# Mutating a minibinder against a flavin-dependent oxidoreductase

The binder covers a largely hydrophobic surface on an LLM class flavin-dependent oxidoreductase from Actinomycetes, formed by the first and last strands of the target sequence, the sheet beside them and a neighbouring helix.

Target: MRIGLTGGGSSADKIVQQAKEAEAEGFTSLWYASAVTGDPLVAMAVAGRETARIELGTAVLQTYPCHPLLQANRAASVVSAMNRPGFTLGLGPSHEGLIRDVYGLSYDHPGRSTEEYVTILTGLLRGEAVDVKGEDWTARTAERMVPISHPVPVLLAALSPRLLRVAGQLADGVVLW

Starting binder: MIEVEVGGRKVVIPPPPGSETEVRVDEEENTAEIINPDRIIKVRVVPRPDGSFILQIEIEDRRRR

This is the structural model for those sequences.
Amino acid sequence: MRIGLTGGGSSADKIVQQAKEAEAEGFTSLWYASAVTGDPLVAMAVAGRETARIELGTAVLQTYPCHPLLQANRAASVVSAMNRPGFTLGLGPSHEGLIRDVYGLSYDHPGRSTEEYVTILTGLLRGEAVDVKGEDWTARTAERMVPISHPVPVLLAALSPRLLRVAGQLADGVVLW
Amino acid sequence: MIEVEVGGRKVVIPPPPGSETEVRVDEEENTAEIINPDRIIKVRVVPRPDGSFILQIEIEDRRRR
């Protein structure tokens, strides 16, 4: 059992400083929640570049606002900018209020949407060719379309039986809010 | 965040307020039991015939009320 810090803030400088201080104090990991007012991945890339060993992760980003091909490229870019392993992508479908009322997107089938999303995302992060034509997400790619310099583990936020099965079959673990 | 690794799979949980979490891991069976005041989380990593693994999770709400 490990205890990782939960960080946050409105600026990349604050997140970078949190990561540097946590590493200097001997913490092994730092987790950021999704933010409507910023991009945790930009902050993670800079914080990971400014640190040597601390593991960084999102707990969690939303699936709906960002196509899984773009998300795979973003995650791969984080570890590339870090120039080291130690970034974990936690993601999930969030909740109806945020998706519908703030983003203005459909939230009709979060289980199916997430299954399609994770199928595409994890295939891309493994360097596989992907050929998925889903109800919510479509991606058709060659092998190694996403350049991967370091492994990016994927965690799924999951509490429903369907999402727990998806996480168990396709992801590297779960976040249990 | 509380982090538990079982059979190469990671389970991440926000800690419950003001409480200790008990974790029981059986590395031989690839199982874990994560015990909080509000829930018990049972985890099993199961090998598949093609050499891959799946993660099975059962969550039990605790009846303290």
């Amino acid at each position: 059992m490990r205890i990782g810090l939960t960080g946050g803030g409105s600026s990349a400088d604050k997140i970078v400083q949190q990561a540097k201080e946590a590493e200097a104090e001997g913490f092994t990991s730092l987790w950021y929640a999704s933010a409507v007012t910023g991009d945790p991945l930009v902050a993670m890339a800079v914080a990971g570049r400014e640190t040597a060993r601390i593991e960084l992760g999102t707990a969690v980003l939303q699936t709906y606002p960002c196509h899984p091909l773009l998300q795979a490229n973003r995650a791969a870019s984080v570890v590339s900018a870090m120039n080291r392993p130690g970034f974990t992508l936690g993601l999930g479908p969030s909740h109806e209020g945020l998706i519908r009322d703030v983003y203005g997107l459909s939230y009709d089938h979060p289980g199916r949407s997430t299954e399609e999303y994770v199928t595409i995302l994890t295939g891309l992060l493994r360097g596989e060719a992907v050929d998925v034509k889903g109800e919510d997400w479509t991606a058709r790619t060659a092998e190694r379309m996403v350049p991967i310099s370091h492994p990016v583990p994927v965690l799924l936020a999951a509490l429903s039986p369907r999402l727990l099965r998806v996480a168990g079959q396709l992801a590297d673990g779960v976040v249990l809010w | 965040m509380i982090e538990v690794e079982v059979g190469g799979r990671k389970v991440v949980i926000p800690p419950p307020p003001g409480s200790e979490t008990e974790v029981r891991v059986d590395e031989e069976e690839n199982t874990a039991e994560i015990i909080n005041p509000d829930r018990i989380i049972k985890v099993r990593v199961v090998p598949r015939p093609d050499g891959s693994f799946i993660l099975q999770i059962e969550i039990e709400d605790r009846r303290r009320r």

All structures and outcomes here are computed predictions, untested by experiment.

Initially, binder strand 1 pairs with the backbone of target Arg2 and Gly4, and strand 2 with target Asp172, Val174 and Leu176. Residues belong to the binder unless marked as the target's. Each variant is compared with the baseline, the best design so far.

## Lys10Ile/Val11Ile/Leu55Lys

Does Lys10Ile/Val11Ile/Leu55Lys impair binding to the target?

Prediction: Yes, severely, and the baseline stays. No reliable complex emerges. Ile10 cannot form Lys10's salt bridge to target Glu55, and Lys55 puts charge where leucine met target Val174; either could be responsible.

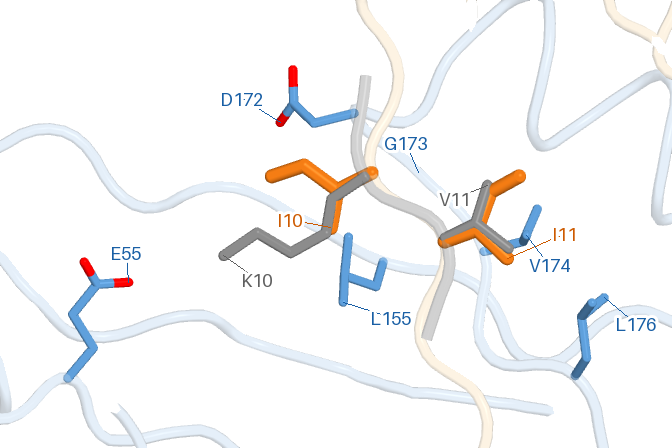
Lys10Ile/Val11Ile, with old side chains gray, new ones orange, and target residues including Glu55, Leu155 and Val174 blue. Here and below, any dashes link polar atoms that lie close in one sampled model; only those that persist from model to model count as bonds in the text.

## Arg9Gly/Val12Ser/Ile57Val

Does Arg9Gly/Val12Ser/Ile57Val weaken binding?

Prediction: Yes, greatly, so it is discarded. The binder cannot be placed with confidence. Val12 lay against target Trp31, Leu155 and Val175, and Ile57 against target Leu164, Val174 and Leu176. Polar or smaller replacements may cover these patches poorly, while glycine may loosen strand 2.

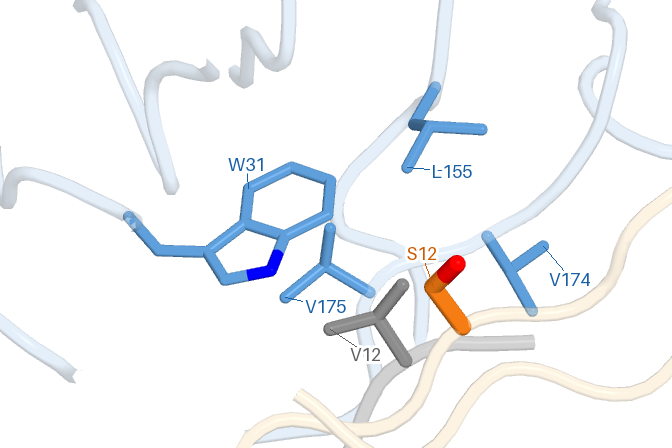
Val12Ser, overlaid on the baseline pose, near target Trp31, Leu155 and Val175.

## Arg9Lys

Is Arg9Lys expected to be affinity-enhancing or affinity-reducing?

Prediction: Enhancing, and it becomes the baseline. On strand 2, arginine rested against target Asp172. Lysine keeps that contact, touches target Gly168 and Gly173, and hydrogen-bonds to the backbone of target Gly168 and Ala171. Its compact amine probably suits the carbonyls exposed where the helix ends.

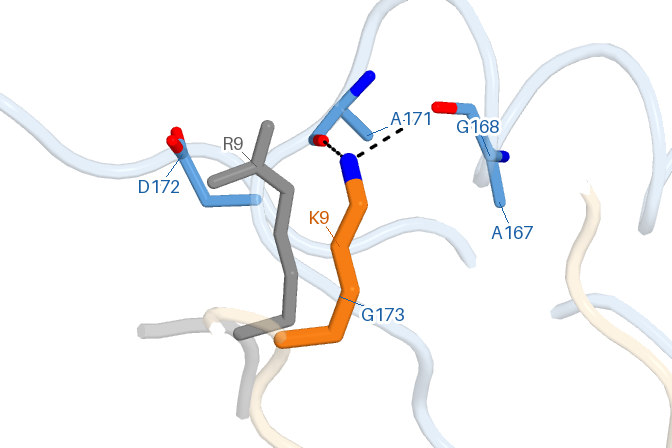
Arg9Lys near target Gly168, Ala171 and Asp172.

## Lys10Arg/Pro14Met

True or false: Lys10Arg/Pro14Met would cost the binder some binding.

Prediction: False; it gains binding, and both mutations are kept. Arg10 preserves the salt bridge to target Glu55 and adds a hydrogen bond to target Thr88. Pro14 touched target Trp177; methionine also reaches target Ala59 and Val175. With the amide hydrogen that proline lacks, it can extend the strand pairing, and it gains a backbone bond to target Leu176. Either mutation could explain the gain.

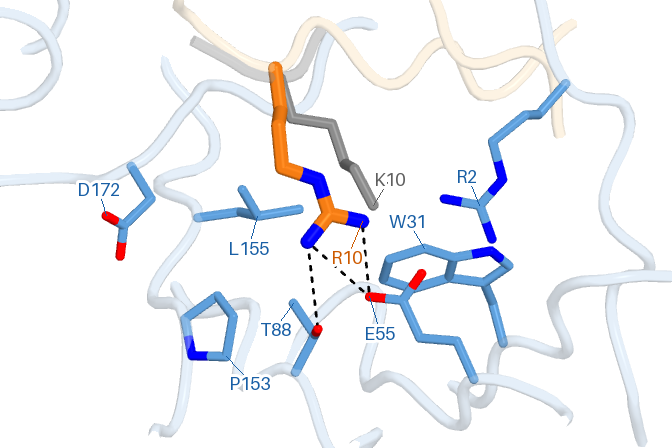
Lys10Arg near target Glu55, Thr88 and Leu155.

## Glu3Ile/Glu5Asp/Val12Ala

How would Glu3Ile/Glu5Asp/Val12Ala change the interaction?

Prediction: It would strengthen it, giving a new baseline. On strand 1, Glu3 formed a salt bridge with target Arg2 but sat near the like-charged target Glu55. Ile3 avoids that repulsion and meets target Trp31, while Asp5 takes over the bridge from a position that had no steady contact. Ala12 trades target Trp31 and Leu155 for target Val175. The benefit may lie in this combined rearrangement.

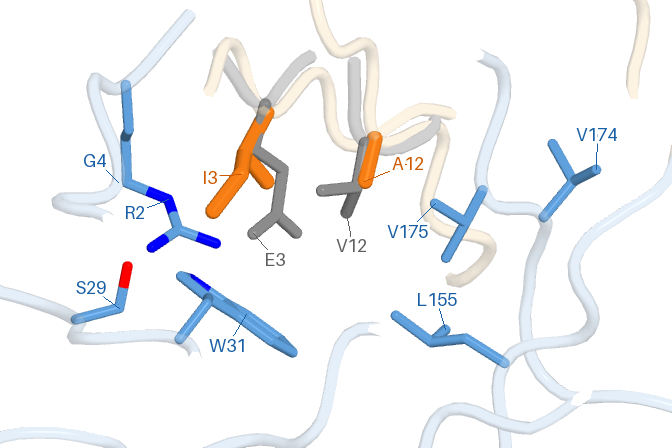
Glu3Ile/Val12Ala near target Arg2, Trp31 and Val175.

## Ile2Asp/Arg10His/Ile54Asn

Does Ile2Asp/Arg10His/Ile54Asn impair binding?

Prediction: Yes, markedly, and the baseline stands. The shorter, mostly neutral His10 loses the salt bridge to target Glu55, and Asp2 sets a charge against the nonpolar side chain of target Met1. These costs plausibly outweigh Asn54's new hydrogen bond to target Gln169.

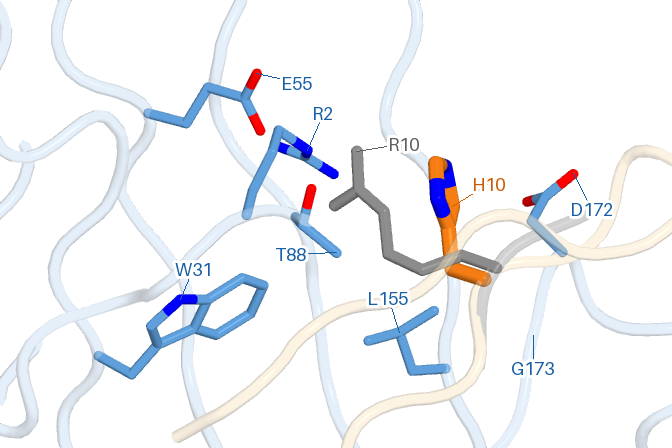
Arg10His near target Glu55 and Leu155.

## Ile2Val/Ile54Val

Does Ile2Val/Ile54Val weaken binding?

Prediction: No, it strengthens it, and both valines carry forward. Val2 still touches target Met1, and Val54, on strand 6, still touches target Gln169, so their own contacts do not explain the gain. Small adjustments elsewhere may contribute, including a hydrogen bond from Arg48 to the backbone of target Gln169.

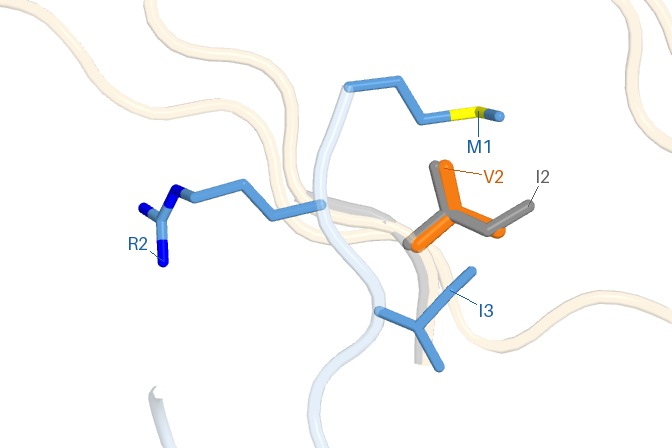
Ile2Val near target Met1, Arg2 and Ile3.

## Ala12Glu/Met14Arg/Arg39Ala

Is Ala12Glu/Met14Arg/Arg39Ala expected to raise or lower affinity?

Prediction: To lower it sharply, so it is dropped. Glu12 brings charge among target Trp31, Leu155 and Val175, probably at a cost in lost hydration. Arg14 bonds to the backbone of target Ala59 but gives up methionine's contacts with target Thr6, Leu176 and Trp177. On strand 5, Ala39 loses arginine's hydrogen bond to the backbone of target Trp177.

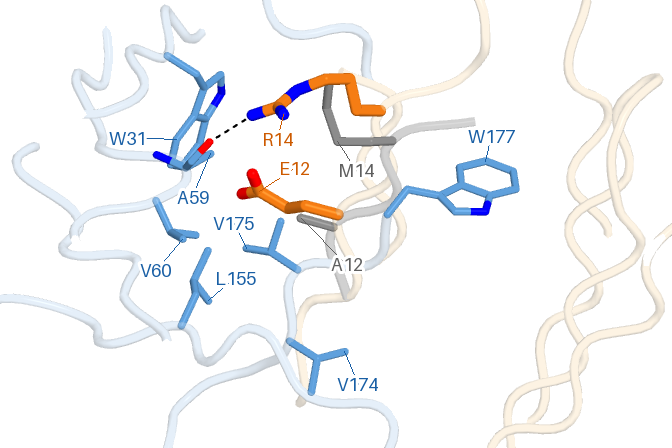
Ala12Glu/Met14Arg near target Trp31, Ala59, Leu155 and Trp177.

## Asp5Glu/Thr21Val/Ile41Val

True or false: Asp5Glu/Thr21Val/Ile41Val would cost binding.

Prediction: True, much binding is lost, and the baseline remains. Glu5 keeps the salt bridge to target Arg2, and loop residue 21 only grazed the target before. The shorter Val41, on strand 5, nearly loses target Leu176. Looser packing may matter, but hardly explains so large a drop.

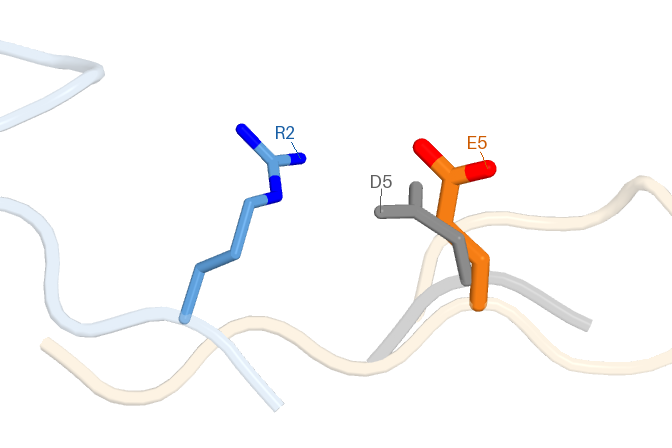
Asp5Glu beside target Arg2.

## Met14Pro/Arg39Gln/Arg65Asn

How would Met14Pro/Arg39Gln/Arg65Asn change the interaction?

Prediction: It would weaken it greatly, and is not kept. Restoring Pro14 removes the backbone bond to target Leu176 and the contact with target Thr6, while Gln39 lets go of target Leu159 and Trp177. Residue 65 has no steady contact either way, so the other two are likelier causes.

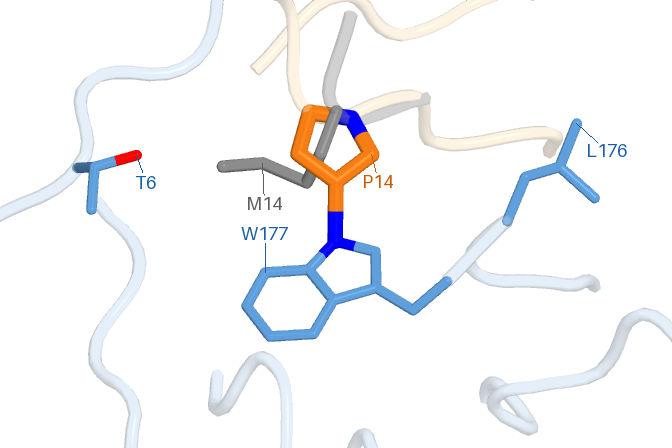
Met14Pro near target Thr6, Leu176 and Trp177.

## Ala32Gly/Phe53Lys/Asp61Lys

Does Ala32Gly/Phe53Lys/Asp61Lys impair binding?

Prediction: No, it improves binding and becomes the baseline. Direct contacts offer no explanation: residue 32 on strand 4 and residue 61 on strand 6 make no lasting ones, and residue 53 only brushes target Gly168 before and after. The effect may be indirect, as Arg39 and Ile59 both gain contact with target Leu176.

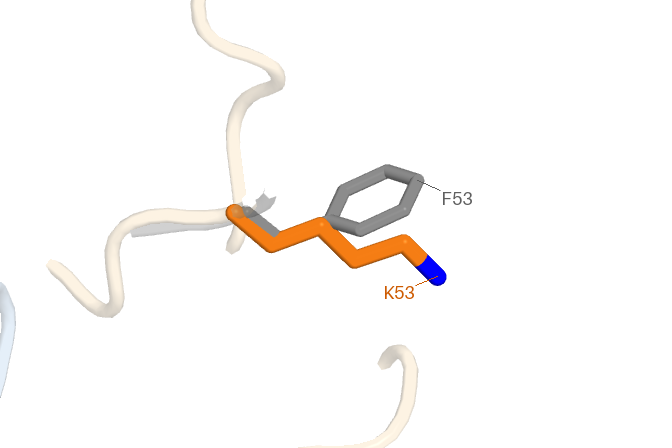
Phe53Lys, with no target residue near enough to draw.

## Ile13Leu/Glu28Arg/Arg65Asn

Does Ile13Leu/Glu28Arg/Arg65Asn weaken binding?

Prediction: No, binding looks about the same, and the baseline is retained. On strand 2, Leu13 meets target Leu176 more fully than isoleucine did, but Arg39 loses its hydrogen bond to that residue's backbone, perhaps cancelling any benefit. Loop residues 28 and 65 still lack steady target contacts.

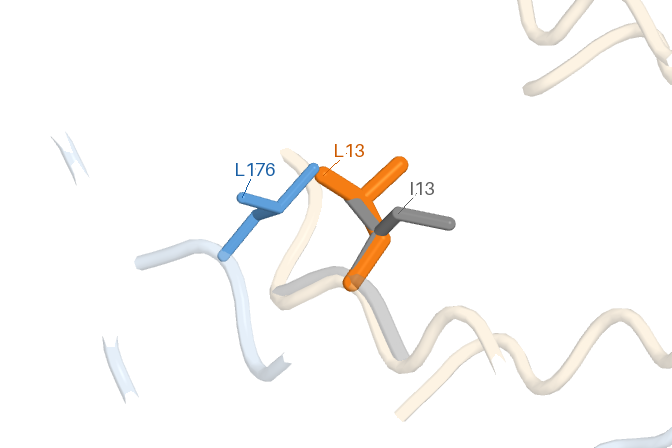
Ile13Leu beside target Leu176.

## Ala12Gly/Leu55Pro/Ile57Lys

Is Ala12Gly/Leu55Pro/Ile57Lys expected to enhance or reduce affinity?

Prediction: To reduce it drastically, so it is set aside. No dependable bound structure results. Gly12 removes the methyl group beside target Val175, Pro55 may disrupt strand 6 and its backbone bond to target Gly168, and Lys57 puts charge where isoleucine covered target Leu164 and Val174.

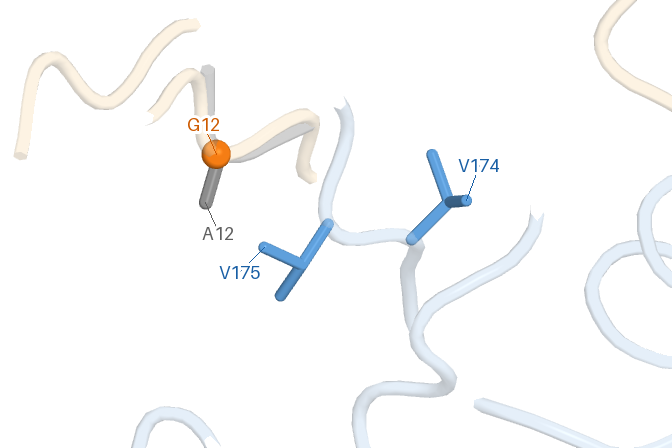
Ala12Gly near target Val174 and Val175.

## Ile3Tyr

True or false: Ile3Tyr would cost the binder some binding.

Prediction: True, binding weakens, and isoleucine stays. Tyrosine keeps the backbone pairing with target Arg2 and adds a hydrogen bond to target Ser29, but loses target Trp31; Met14 also parts from target Thr6. The polar bond apparently does not repay the lost packing.

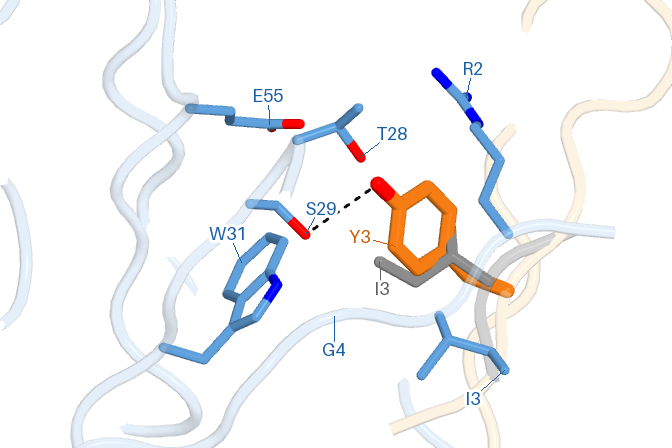
Ile3Tyr near target Arg2, Ser29 and Trp31.

## Arg10Tyr/Val11Tyr/Ile13Val

How would Arg10Tyr/Val11Tyr/Ile13Val change the interaction?

Prediction: It would weaken it severely, leaving the baseline in place. Tyr10 replaces the salt bridge to target Glu55 with a hydrogen bond, Tyr11 still meets target Val174, and residue 13 still only grazes target Leu176. The binder shifts, perhaps to accommodate the rings, and Asp5 loses its bridge to target Arg2.

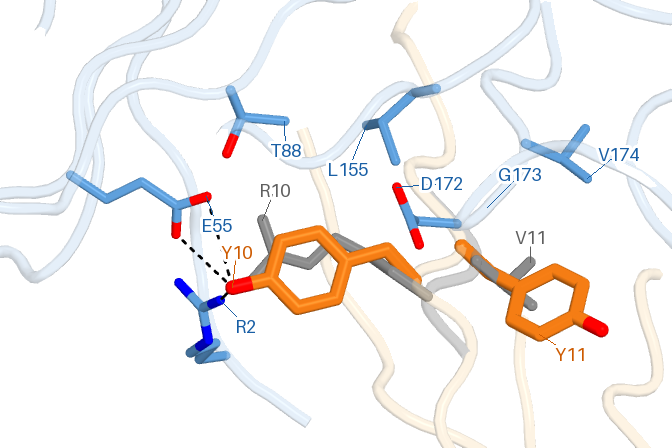
Arg10Tyr/Val11Tyr near target Glu55, Leu155 and Val174.

## Ile3Val/Lys9Glu

Does Ile3Val/Lys9Glu impair binding?

Prediction: Yes, heavily, and neither mutation is kept. Val3 retains isoleucine's partners, whereas Glu9 loses the hydrogen bond to the backbone of target Ala171 and brings negative charge near target Asp172. The charge reversal is the likelier cause, though it is not tested alone.

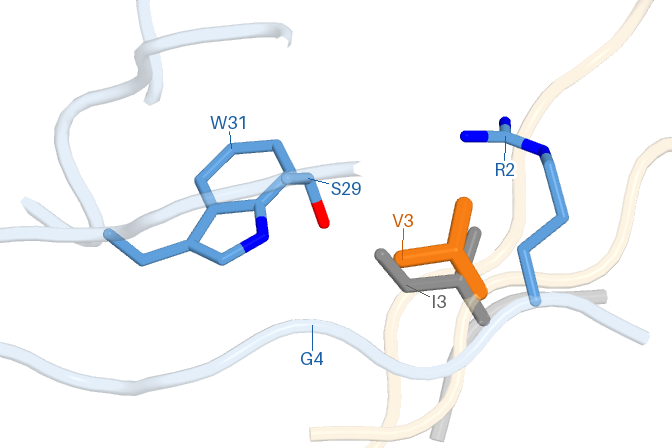
Ile3Val near target Arg2 and Trp31.

## What this target wants from a binder

The best design is the baseline reached with Ala32Gly/Phe53Lys/Asp61Lys, predicted to bind far better than the start. It also carries Ile2Val, Glu3Ile, Glu5Asp, Arg9Lys, Lys10Arg, Val12Ala, Pro14Met and Ile54Val.

Final binder: MVIVDVGGKRVAIMPPPGSETEVRVDEEENTGEIINPDRIIKVRVVPRPDGSKVLQIEIEKRRRR

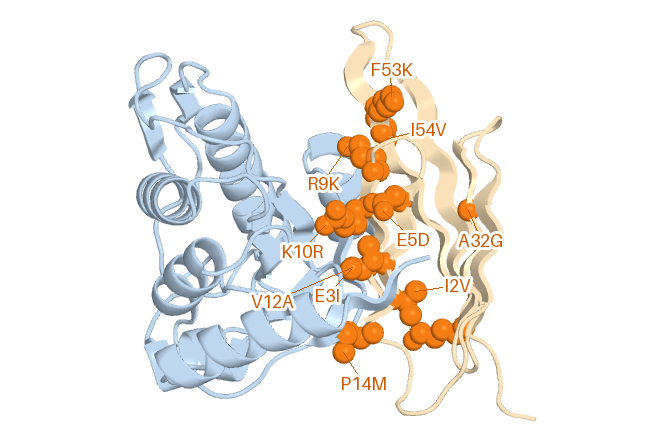
The final complex, with the target pale blue, the binder pale orange and side chains differing from the start as orange spheres.

The predictions favor backbone pairing through binder strands 1 and 2, supported by nonpolar side chains: Val2 at target Met1, Ile3 at target Trp31, Val11 at target Val174, Ala12 at target Val175 and Met14 at target Trp177. Ile41, Ile57 and Ile59 cover the patch formed by target Leu164, Val174 and Leu176.

Around this core, they favor Asp5 opposite target Arg2, Lys9 at the end of the target helix, a positive residue 10 opposite target Glu55, and Arg39 reaching the backbone of target Trp177.

They disfavor tyrosine at position 3 and variants that put charge at 2, 12, 14, 55 or 57, an acid at 9, or proline or glycine where the backbone bonds to the target. Only Arg9Lys and Ile3Tyr are tested alone, so the other preferences are inferred from combinations.